# Designing a minibinder against a SpoVT-AbrB domain-containing protein

Our target is a SpoVT-AbrB domain-containing protein from a marine sediment metagenome.

Target sequence: MRPQDPDDLNKIATGALRSMELSGYDYPIRKLRRSGDVCCVTLPLQVRGFLELRGGDWLTFGSTRWSGVVAFVKVTADQYECIAADGRKDFRKLARKVQGKKGGVRVSVPPAIREILSAKVGDFLMFGLGPRASMITIAAIKGGGDSAGSRRTG

Starting binder: MFRIEDFGGEDPIFDEFIEAKKEIADFLSKKIKNLSSEEAEELLEEFAEFLRSKDKESLLEFLSRI

Backbone model:
């Protein structure tokens, strides 16, 4: 086992605890899963509560200035209809309707966003929020499977 | 590409959150790289449990042993 730099571990632990202290948010992590032709993730309760999400609401995704980190915000159904009626094609590519189910609330993750994250089915998305923006950020935790480009399980 | 610009602006607290998130994600990626899906889920759930304890010493011990 290779030793870890204590300063690096201390930085990671301090950053995680500080983020949680300031936000009340414990870095929820969810697996990216295939659903037909799209890739979906279940939204953590903390995210749903923070944004007050309901079935029928929309999320619009976008990049951030940080490599490998993306973000999304809530758009109500009325706001979506107004913006979509304006004819912006890039908005529609990055907006996804939240799907409510008994077991949770899910959203598909647009291909362009998965590309920025370099995230594949089976990888994990770590959710967070910033203190000012009322937005949710995502970073990917990649690995944790035996998939080497194969689409078959086993 | 559509960008979510101006959400953080030049906010040091927001920048700190994003940097920490990226570092944590990279660290955990290294730790789960060779784990099965089920093993990775267990490790990540354990990480969350130590984080919720808010005990830095316990979290550091966990991070050092994985």
């Amino acid at each position: 086992m290779r030793p870890q730099d204590p300063d690096d571990l201390n930085k990671i632990a301090t950053g995680a605890l500080r983020s949680m202290e300031l936000s009340g948010y414990d870095y929820p992590i969810r697996k990216l899963r295939r659903s037909g032709d799209v890739c979906c993730v279940t939204l953590p309760l903390q995210v749903r509560g923070f944004l007050e999400l309901r079935g029928g609401d929309w999320l619009t995704f976008g990049s951030t200035r940080w490599s490998g980190v993306v973000a999304f915000v809530k758009v109500t159904a009325d706001q979506y209809e107004c913006i979509a009626a304006d004819g912006r094609k890039d908005f529609r590519k990055l907006a996804r309707k939240v799907q409510g189910k008994k077991g949770g609330v899910r959203v598909s993750v647009p291909p362009a966003i998965r590309e920025i994250l370099s995230a594949k089915v089976g990888d994990f998305l770590m959710f967070g929020l910033g203190p000012r923006a009322s937005m949710i950020t995502i970073a990917a935790i990649k690995g944790g499977g035996d998939s080497a480009g194969s689409r078959r399980t086993g | 590409m559509f960008r979510i610009e101006d959400f953080g602006g030049e906010d040091p607290i927001f920048d700190e959150f994003i940097e920490a998130k990226k570092e944590i994600a990279d660290f955990l990626s290294k730790k789960i790289k060779n784990l099965s899906s089920e093993e990775a889920e267990e490790l990540l759930e354990e990480f969350a449990e130590f984080l919720r304890s808010k005990d830095k010493e316990s979290l550091l011990e966990f991070l050092s042993r994985i």

Every structure and outcome here comes from computational prediction of the binding interface, with nothing measured.

## 1. F7->Y and L35->Y

The variant with F7->Y and L35->Y shows essentially unchanged predicted binding. Both positions lie in binder loops. Residue 7 trades the target's M135 for P131, while residue 35 loses its backbone hydrogen bond to the target's G145. Neither tyrosine finds a steady partner for its hydroxyl, and the starting design remains our reference.

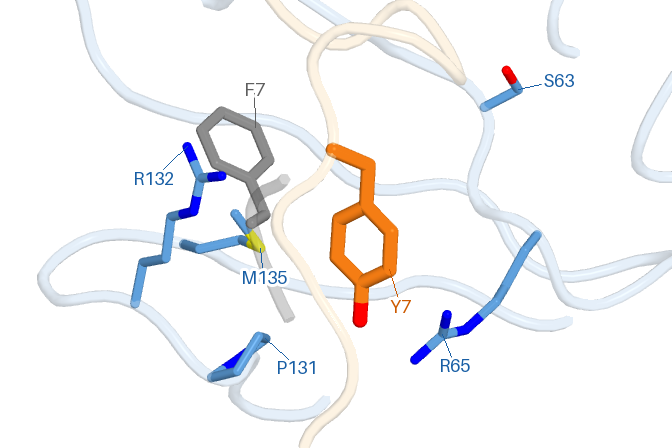
F7->Y near the target's P131 and M135, with the old binder overlaid on the new pose: old side chain gray, new orange, target residues blue. Each close-up shows one of several predicted models, with close polar atoms joined by dashes; the text goes by what most predictions agree on, which may be fewer bonds.

## 2. A25->L and K31->R

Computationally, the binder carrying A25->L and K31->R binds far worse than the reference. Both sit in helix 1, where residue 31 only grazes the target either way. Leucine 25 presses against the target's M126, A139 and I141, which alanine merely brushed. That sounds attractive, but the binder's I18 and K21 lose their packing against the target's T137. I suspect crowding, though this mutant cannot separate the two changes.

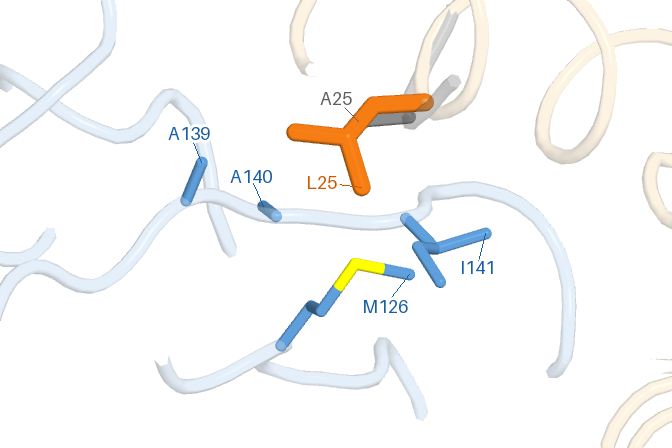
A25->L beside the target's M126, A139 and I141.

## 3. L51->K and K56->R

As I read the prediction, L51->K with K56->R is a non-event for binding. In helix 2, lysine 51 keeps the target's A16 and D26 but gives up L17, M20 and Y27. In helix 3, arginine 56 preserves hydrogen bonds to the target's N10 and T14 and also reaches the N10 backbone. The loss and gain may cancel. We keep neither change.

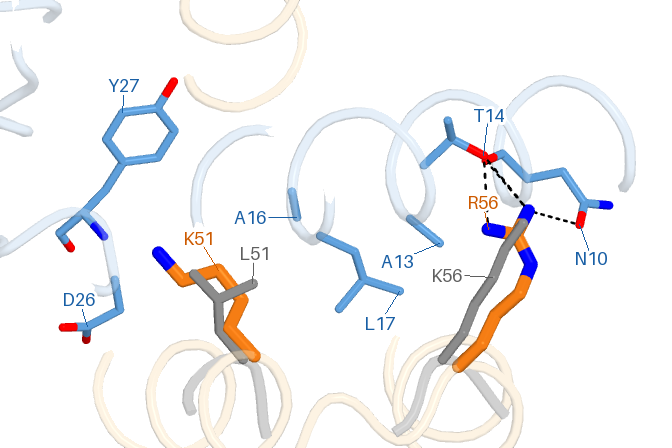
L51->K and K56->R with the target's N10, T14, A16 and D26.

## 4. A25->I

With A25->I in place, the target is predicted to be engaged worse than by the reference. Now position 25 changes alone. Isoleucine meets the target's M126, A139 and I141, as leucine did, and again the binder's I18 and K21 lose packing against the target's T137. I infer that a bulky side chain here props helix 1 out of position. Alanine stays.

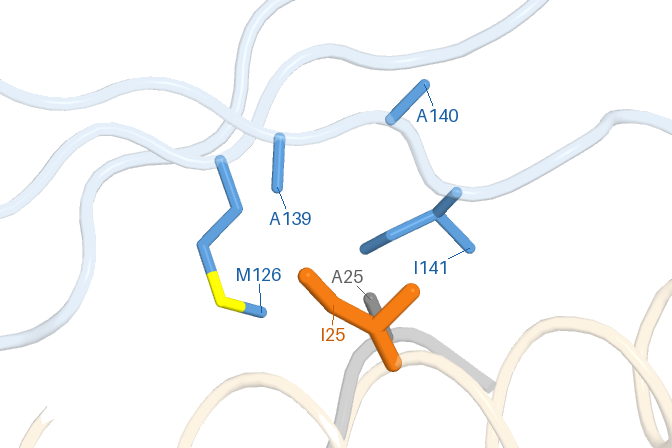
A25->I facing the target's M126, A139 and I141.

## 5. F17->K and E19->Q

The mutant combining F17->K and E19->Q shows about the same modelled binding. In helix 1, residue 17 exchanges contact with the target's S19, L22 and L129 for a salt bridge to its E21, which perhaps compensates for the missing ring. Residue 19 has no lasting partner before or after. The reference stands.

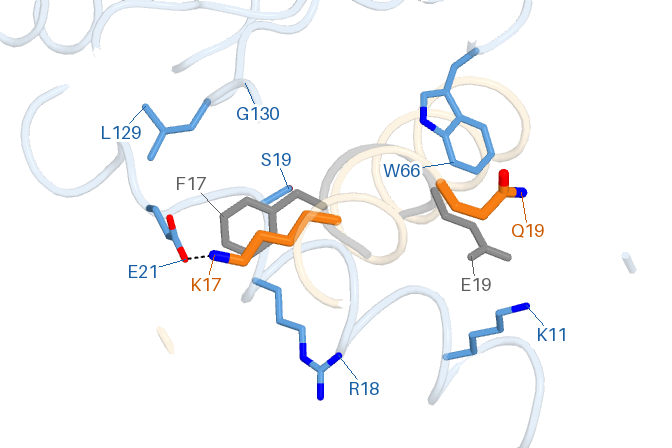
F17->K and E19->Q near the target's S19, E21 and L129.

## 6. L44->R and R52->A

In the calculation, the binder with L44->R and R52->A compares very unfavorably with the reference. Both changes are in helix 2. Leucine 44 nestles among the target's hydrophobic I29, F124 and I141; arginine loses I141 and brings positive charge close to the target's R30. Meanwhile, alanine 52 forfeits the salt bridge to the target's D26. Either could hurt, and we discard both.

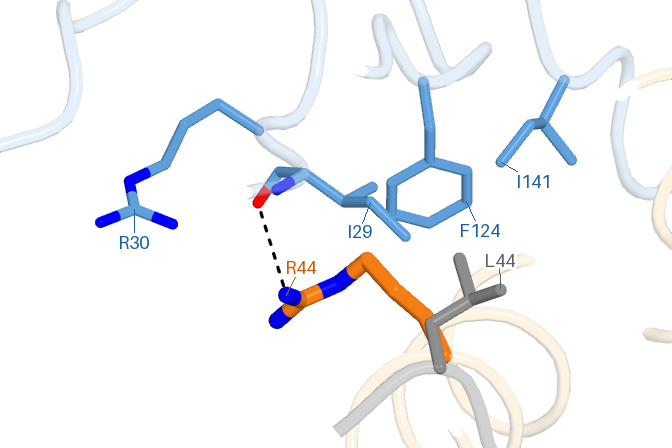
L44->R among the target's I29, R30, F124 and I141.

## 7. K21->N and I32->T

To my eye, K21->N with I32->T makes no real difference to predicted binding. Lysine 21, in helix 1, hydrogen-bonds to the target's backbone at M126 and F127; the shorter asparagine bonds to T137 instead. Further along, threonine 32 swaps isoleucine's packing around the target's F124 and I141 for a hydrogen bond to the K142 backbone. The new bonds may offset the losses, but neither change is retained.

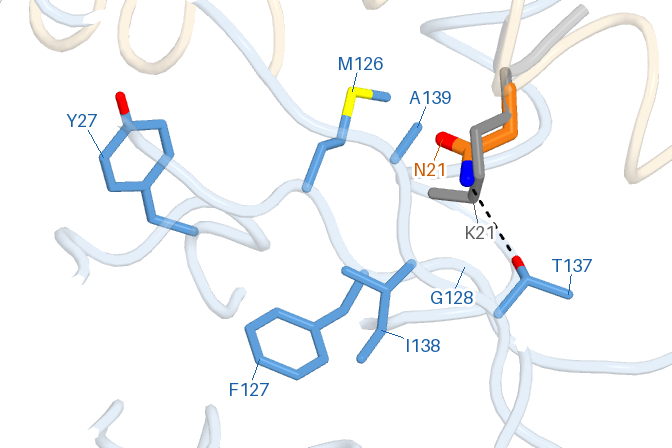
K21->N beside the target's M126, F127 and T137.

## 8. F47->I and K56->R

With F47->I and K56->R, the modelled binder engages the target less well than the reference does. Phenylalanine 47, in helix 2, rests against the target's I29, a contact isoleucine fails to keep. The binder's R52 also loses its salt bridge to the target's D26. Arginine 56 behaves as in mutant 3, so suspicion falls on position 47, without proof. Both are dropped.

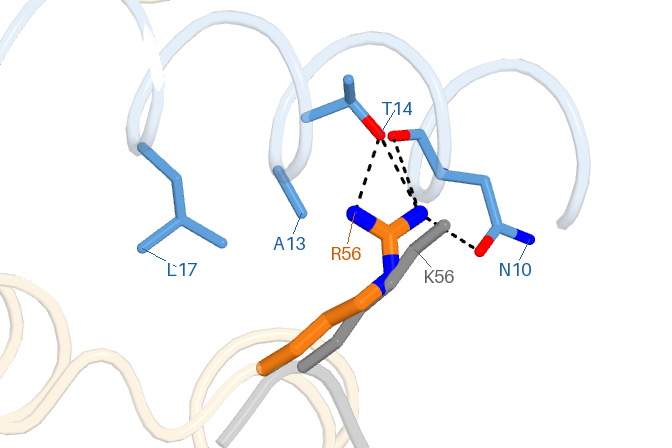
K56->R next to the target's N10, T14 and L17.

## 9. K21->Q

The K21->Q variant shows better predicted binding. Glutamine gives up lysine's hydrogen bond to the target's F127 backbone, keeps the one to the M126 backbone, and bonds to both the backbone and side chain of T137. It also settles against the target's Y27 and M126.

Why might that help? A neutral amide both donates and accepts hydrogen bonds, and costs less to bury than a charge. Asparagine shares that chemistry but probably lacks the reach. This mutant becomes our reference.

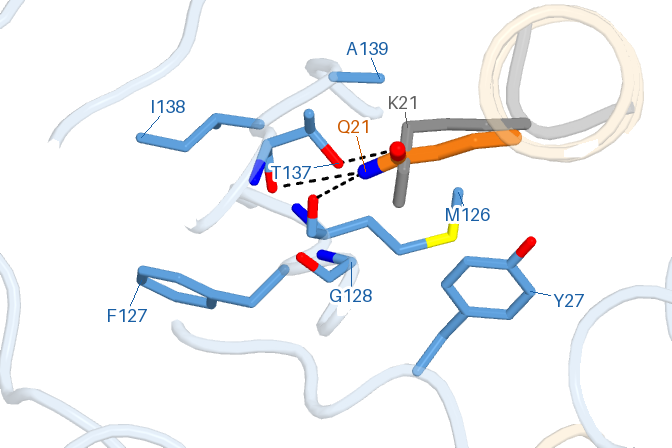
K21->Q among the target's Y27, M126, T137 and A139.

## 10. F7->W and L35->I

Computationally, the binder carrying F7->W and L35->I binds comparably to the new reference. Tryptophan 7 keeps the target's M135 and trades R132 for V73, while residue 35 still only skims the target's G144 and G145. These loop positions seem permissive, and we leave them as they were.

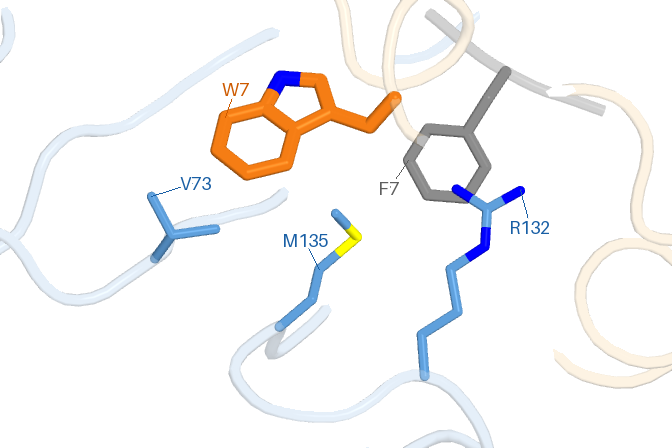
F7->W near the target's V73, R132 and M135, with the old binder overlaid on the new pose.

## 11. K22->A

The way I see it, K22->A is neutral for predicted binding. Shortening this helix 1 side chain removes most of its contact with the target's V69, which apparently contributes little. The reference keeps its lysine.

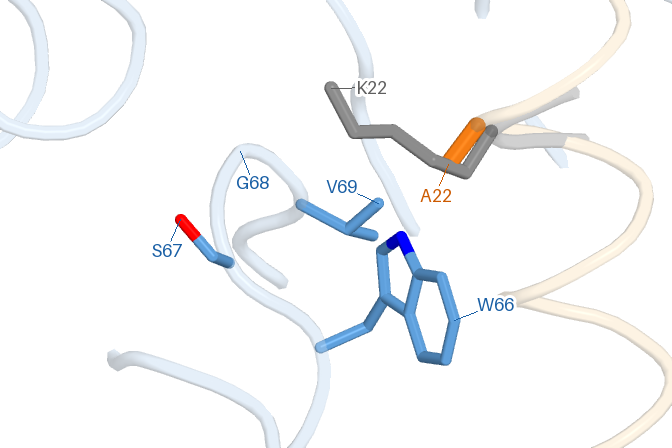
K22->A beside the target's W66 and V69.

## 12. I4->V and A20->I

With I4->V and A20->I in place, the target is predicted to be engaged better than by the reference. In the binder's opening loop, residue 4 leaves the target's F61, G62, A71 and F72 for T64 and M135, and forms a backbone hydrogen bond with S63. The binder's M1 picks up the target's G62, S63 and L94.

In helix 1, isoleucine 20 keeps alanine's contact with the target's G15 and extends to R18. A better-seated loop, a fuller helix face, or both could explain the gain. We carry the pair forward as the reference.

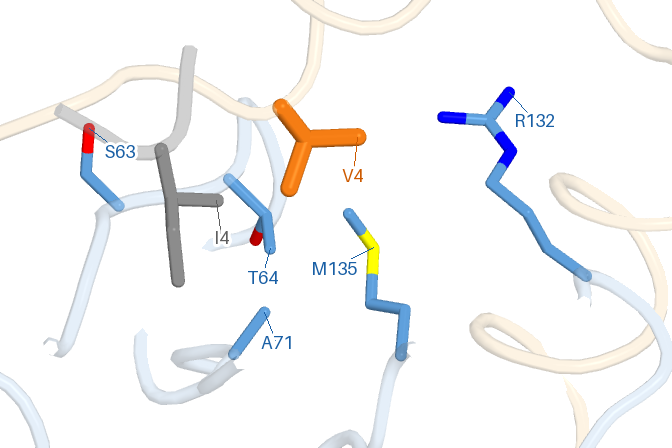
I4->V near the target's S63, T64 and M135, with the old binder overlaid on the new pose.

## 13. M1->R and K30->Q

The mutant with M1->R and K30->Q shows little change in computed binding. Arginine abandons methionine's site by the target's L94, I113 and I116, and the binder's F2 shifts toward L94. Residue 30, in helix 1, makes no stable contact either way. The binder's tip seems able to settle in several ways, and the reference holds.

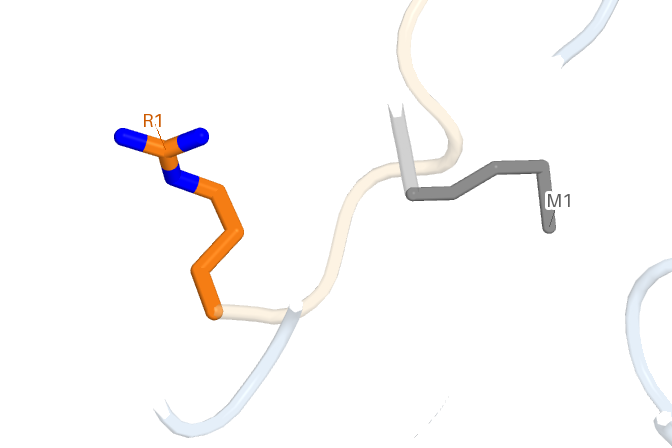
M1->R, with the old binder overlaid on the new pose and no target residue close enough to draw.

## 14. I32->L

In the model, the binder carrying I32->L binds much like the reference. At this end of helix 1, leucine still covers the target's F124, I141 and G143, though it loses K142 and the backbone hydrogen bond to G144. The exact shape appears unimportant. Isoleucine stays.

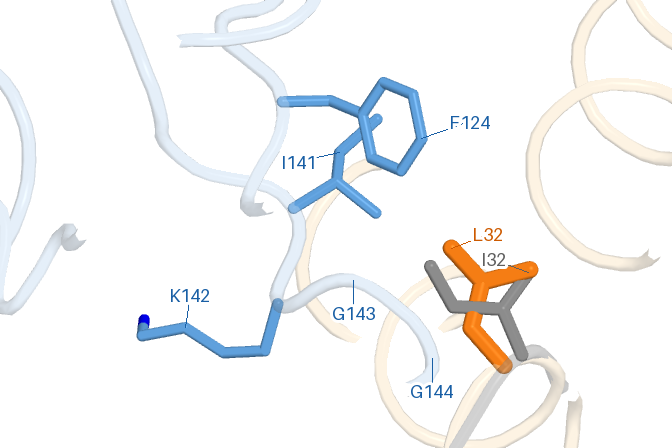
I32->L against the target's F124, I141 and G143.

## 15. E16->D

I read E16->D as a non-event for predicted binding. The shorter acid in helix 1 loses both the salt bridge to the target's R18 and the contact with L22. Salt bridges exposed to water often add little, which may be the case here. We keep glutamate.

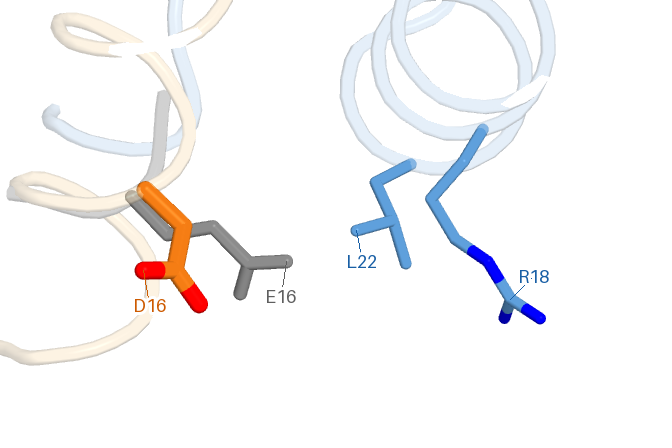
E16->D near the target's R18 and L22.

## 16. V4->L and F17->I

With V4->L and F17->I, the target is expected to be held less well than by the reference. Leucine 4 touches the target's G62 but loses T64, M135 and the backbone bond with S63. Isoleucine 17 gives up the ring's broad contact with the target's G128 through P131. Lysine was tolerated at 17 in an earlier background, so we cannot simply blame the missing ring. Neither change survives.

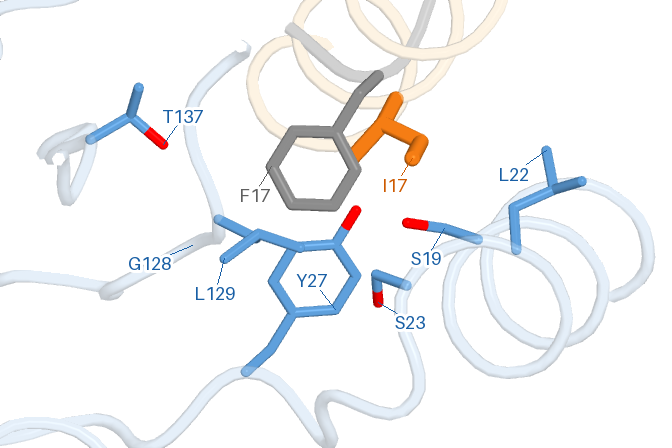
F17->I near the target's L22, S23, Y27 and L129.

## 17. F17->Y and K56->M

The variant with F17->Y and K56->M shows similar predicted binding. Tyrosine preserves the ring's contacts and adds a hydrogen bond to the target's L129 backbone. Methionine 56 replaces hydrogen bonds to the target's N10 and T14 with packing against A13 and T14. Could a gain be masking a loss? The pair cannot tell us, and the reference stands.

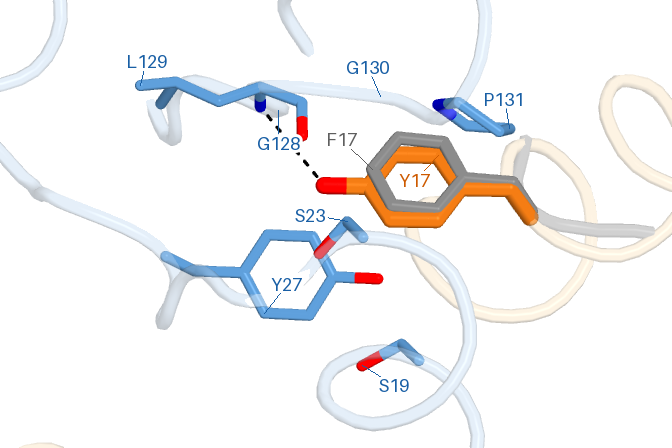
F17->Y alongside the target's Y27 and G128 through P131.

## 18. F17->Y

Computationally, the binder carrying only F17->Y binds comparably to the reference. The hydrogen bond to the target's L129 backbone returns, perhaps just repaying the cost of taking the hydroxyl out of water. That suggests K56->M was roughly neutral too. Phenylalanine stays.

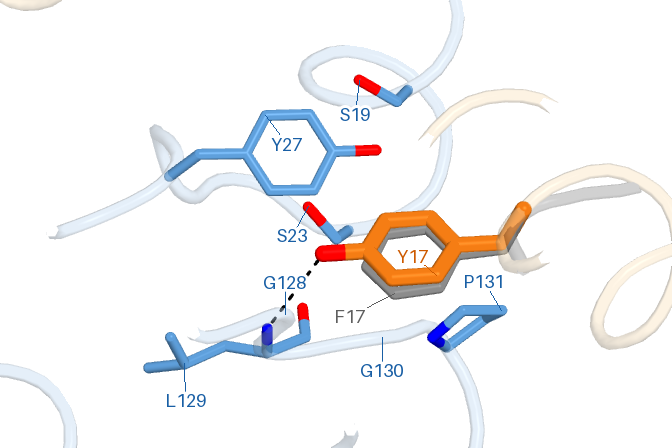
F17->Y beside the target's S19, Y27 and L129.

## 19. L28->M

As I see it, L28->M leaves predicted binding where it was. Either side chain leans from helix 1 onto the target's I141, so comparable hydrophobic bulk seems sufficient. We retain leucine.

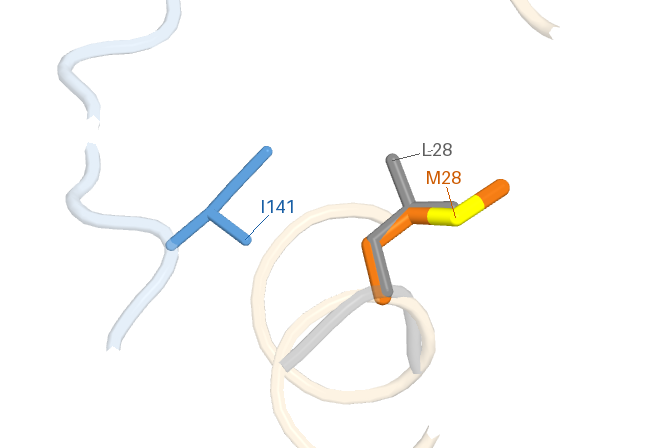
L28->M against the target's I141.

## What this target wants

The best design is mutant 12, carrying I4->V, A20->I and K21->Q. It is predicted to bind far better than the start, with a confidently modelled interface.

Final binder: MFRVEDFGGEDPIFDEFIEIQKEIADFLSKKIKNLSSEEAEELLEEFAEFLRSKDKESLLEFLSRI

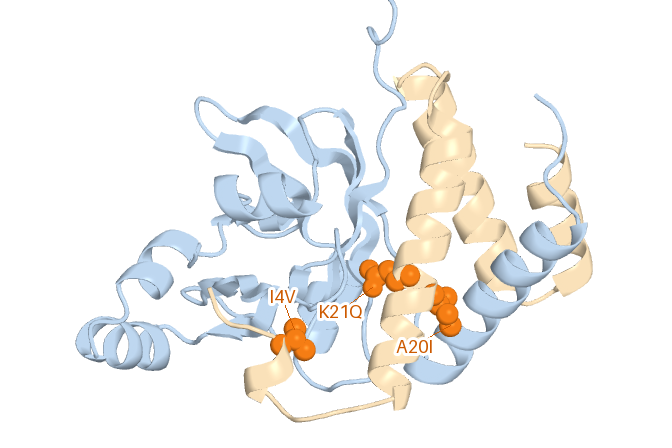
The final complex, target pale blue and binder pale orange, with side chains that differ from the start as orange spheres.

The predictions favor a closely seated helix 1, with glutamine at binder position 21 linking the target's M126 and T137, and small alanine at 25. They favor valine at 4 together with isoleucine at 20. A phenylalanine or tyrosine at 17 covers the target's G128 through P131, though a ring is not shown to be essential.

Hydrophobic binder residues at 28, 32 and 44 cover the target's patch around F124 and I141, while leucines 59, 60 and 63 line its helix around A13. Binder positions 1, 7, 16, 22, 30, 35 and 56 appear forgiving.

The models argue against bulk at 25 and against three pairings: L44->R with R52->A, F47->I with K56->R, and V4->L with F17->I. Above all, they favor added contacts that leave the neighboring ones well seated.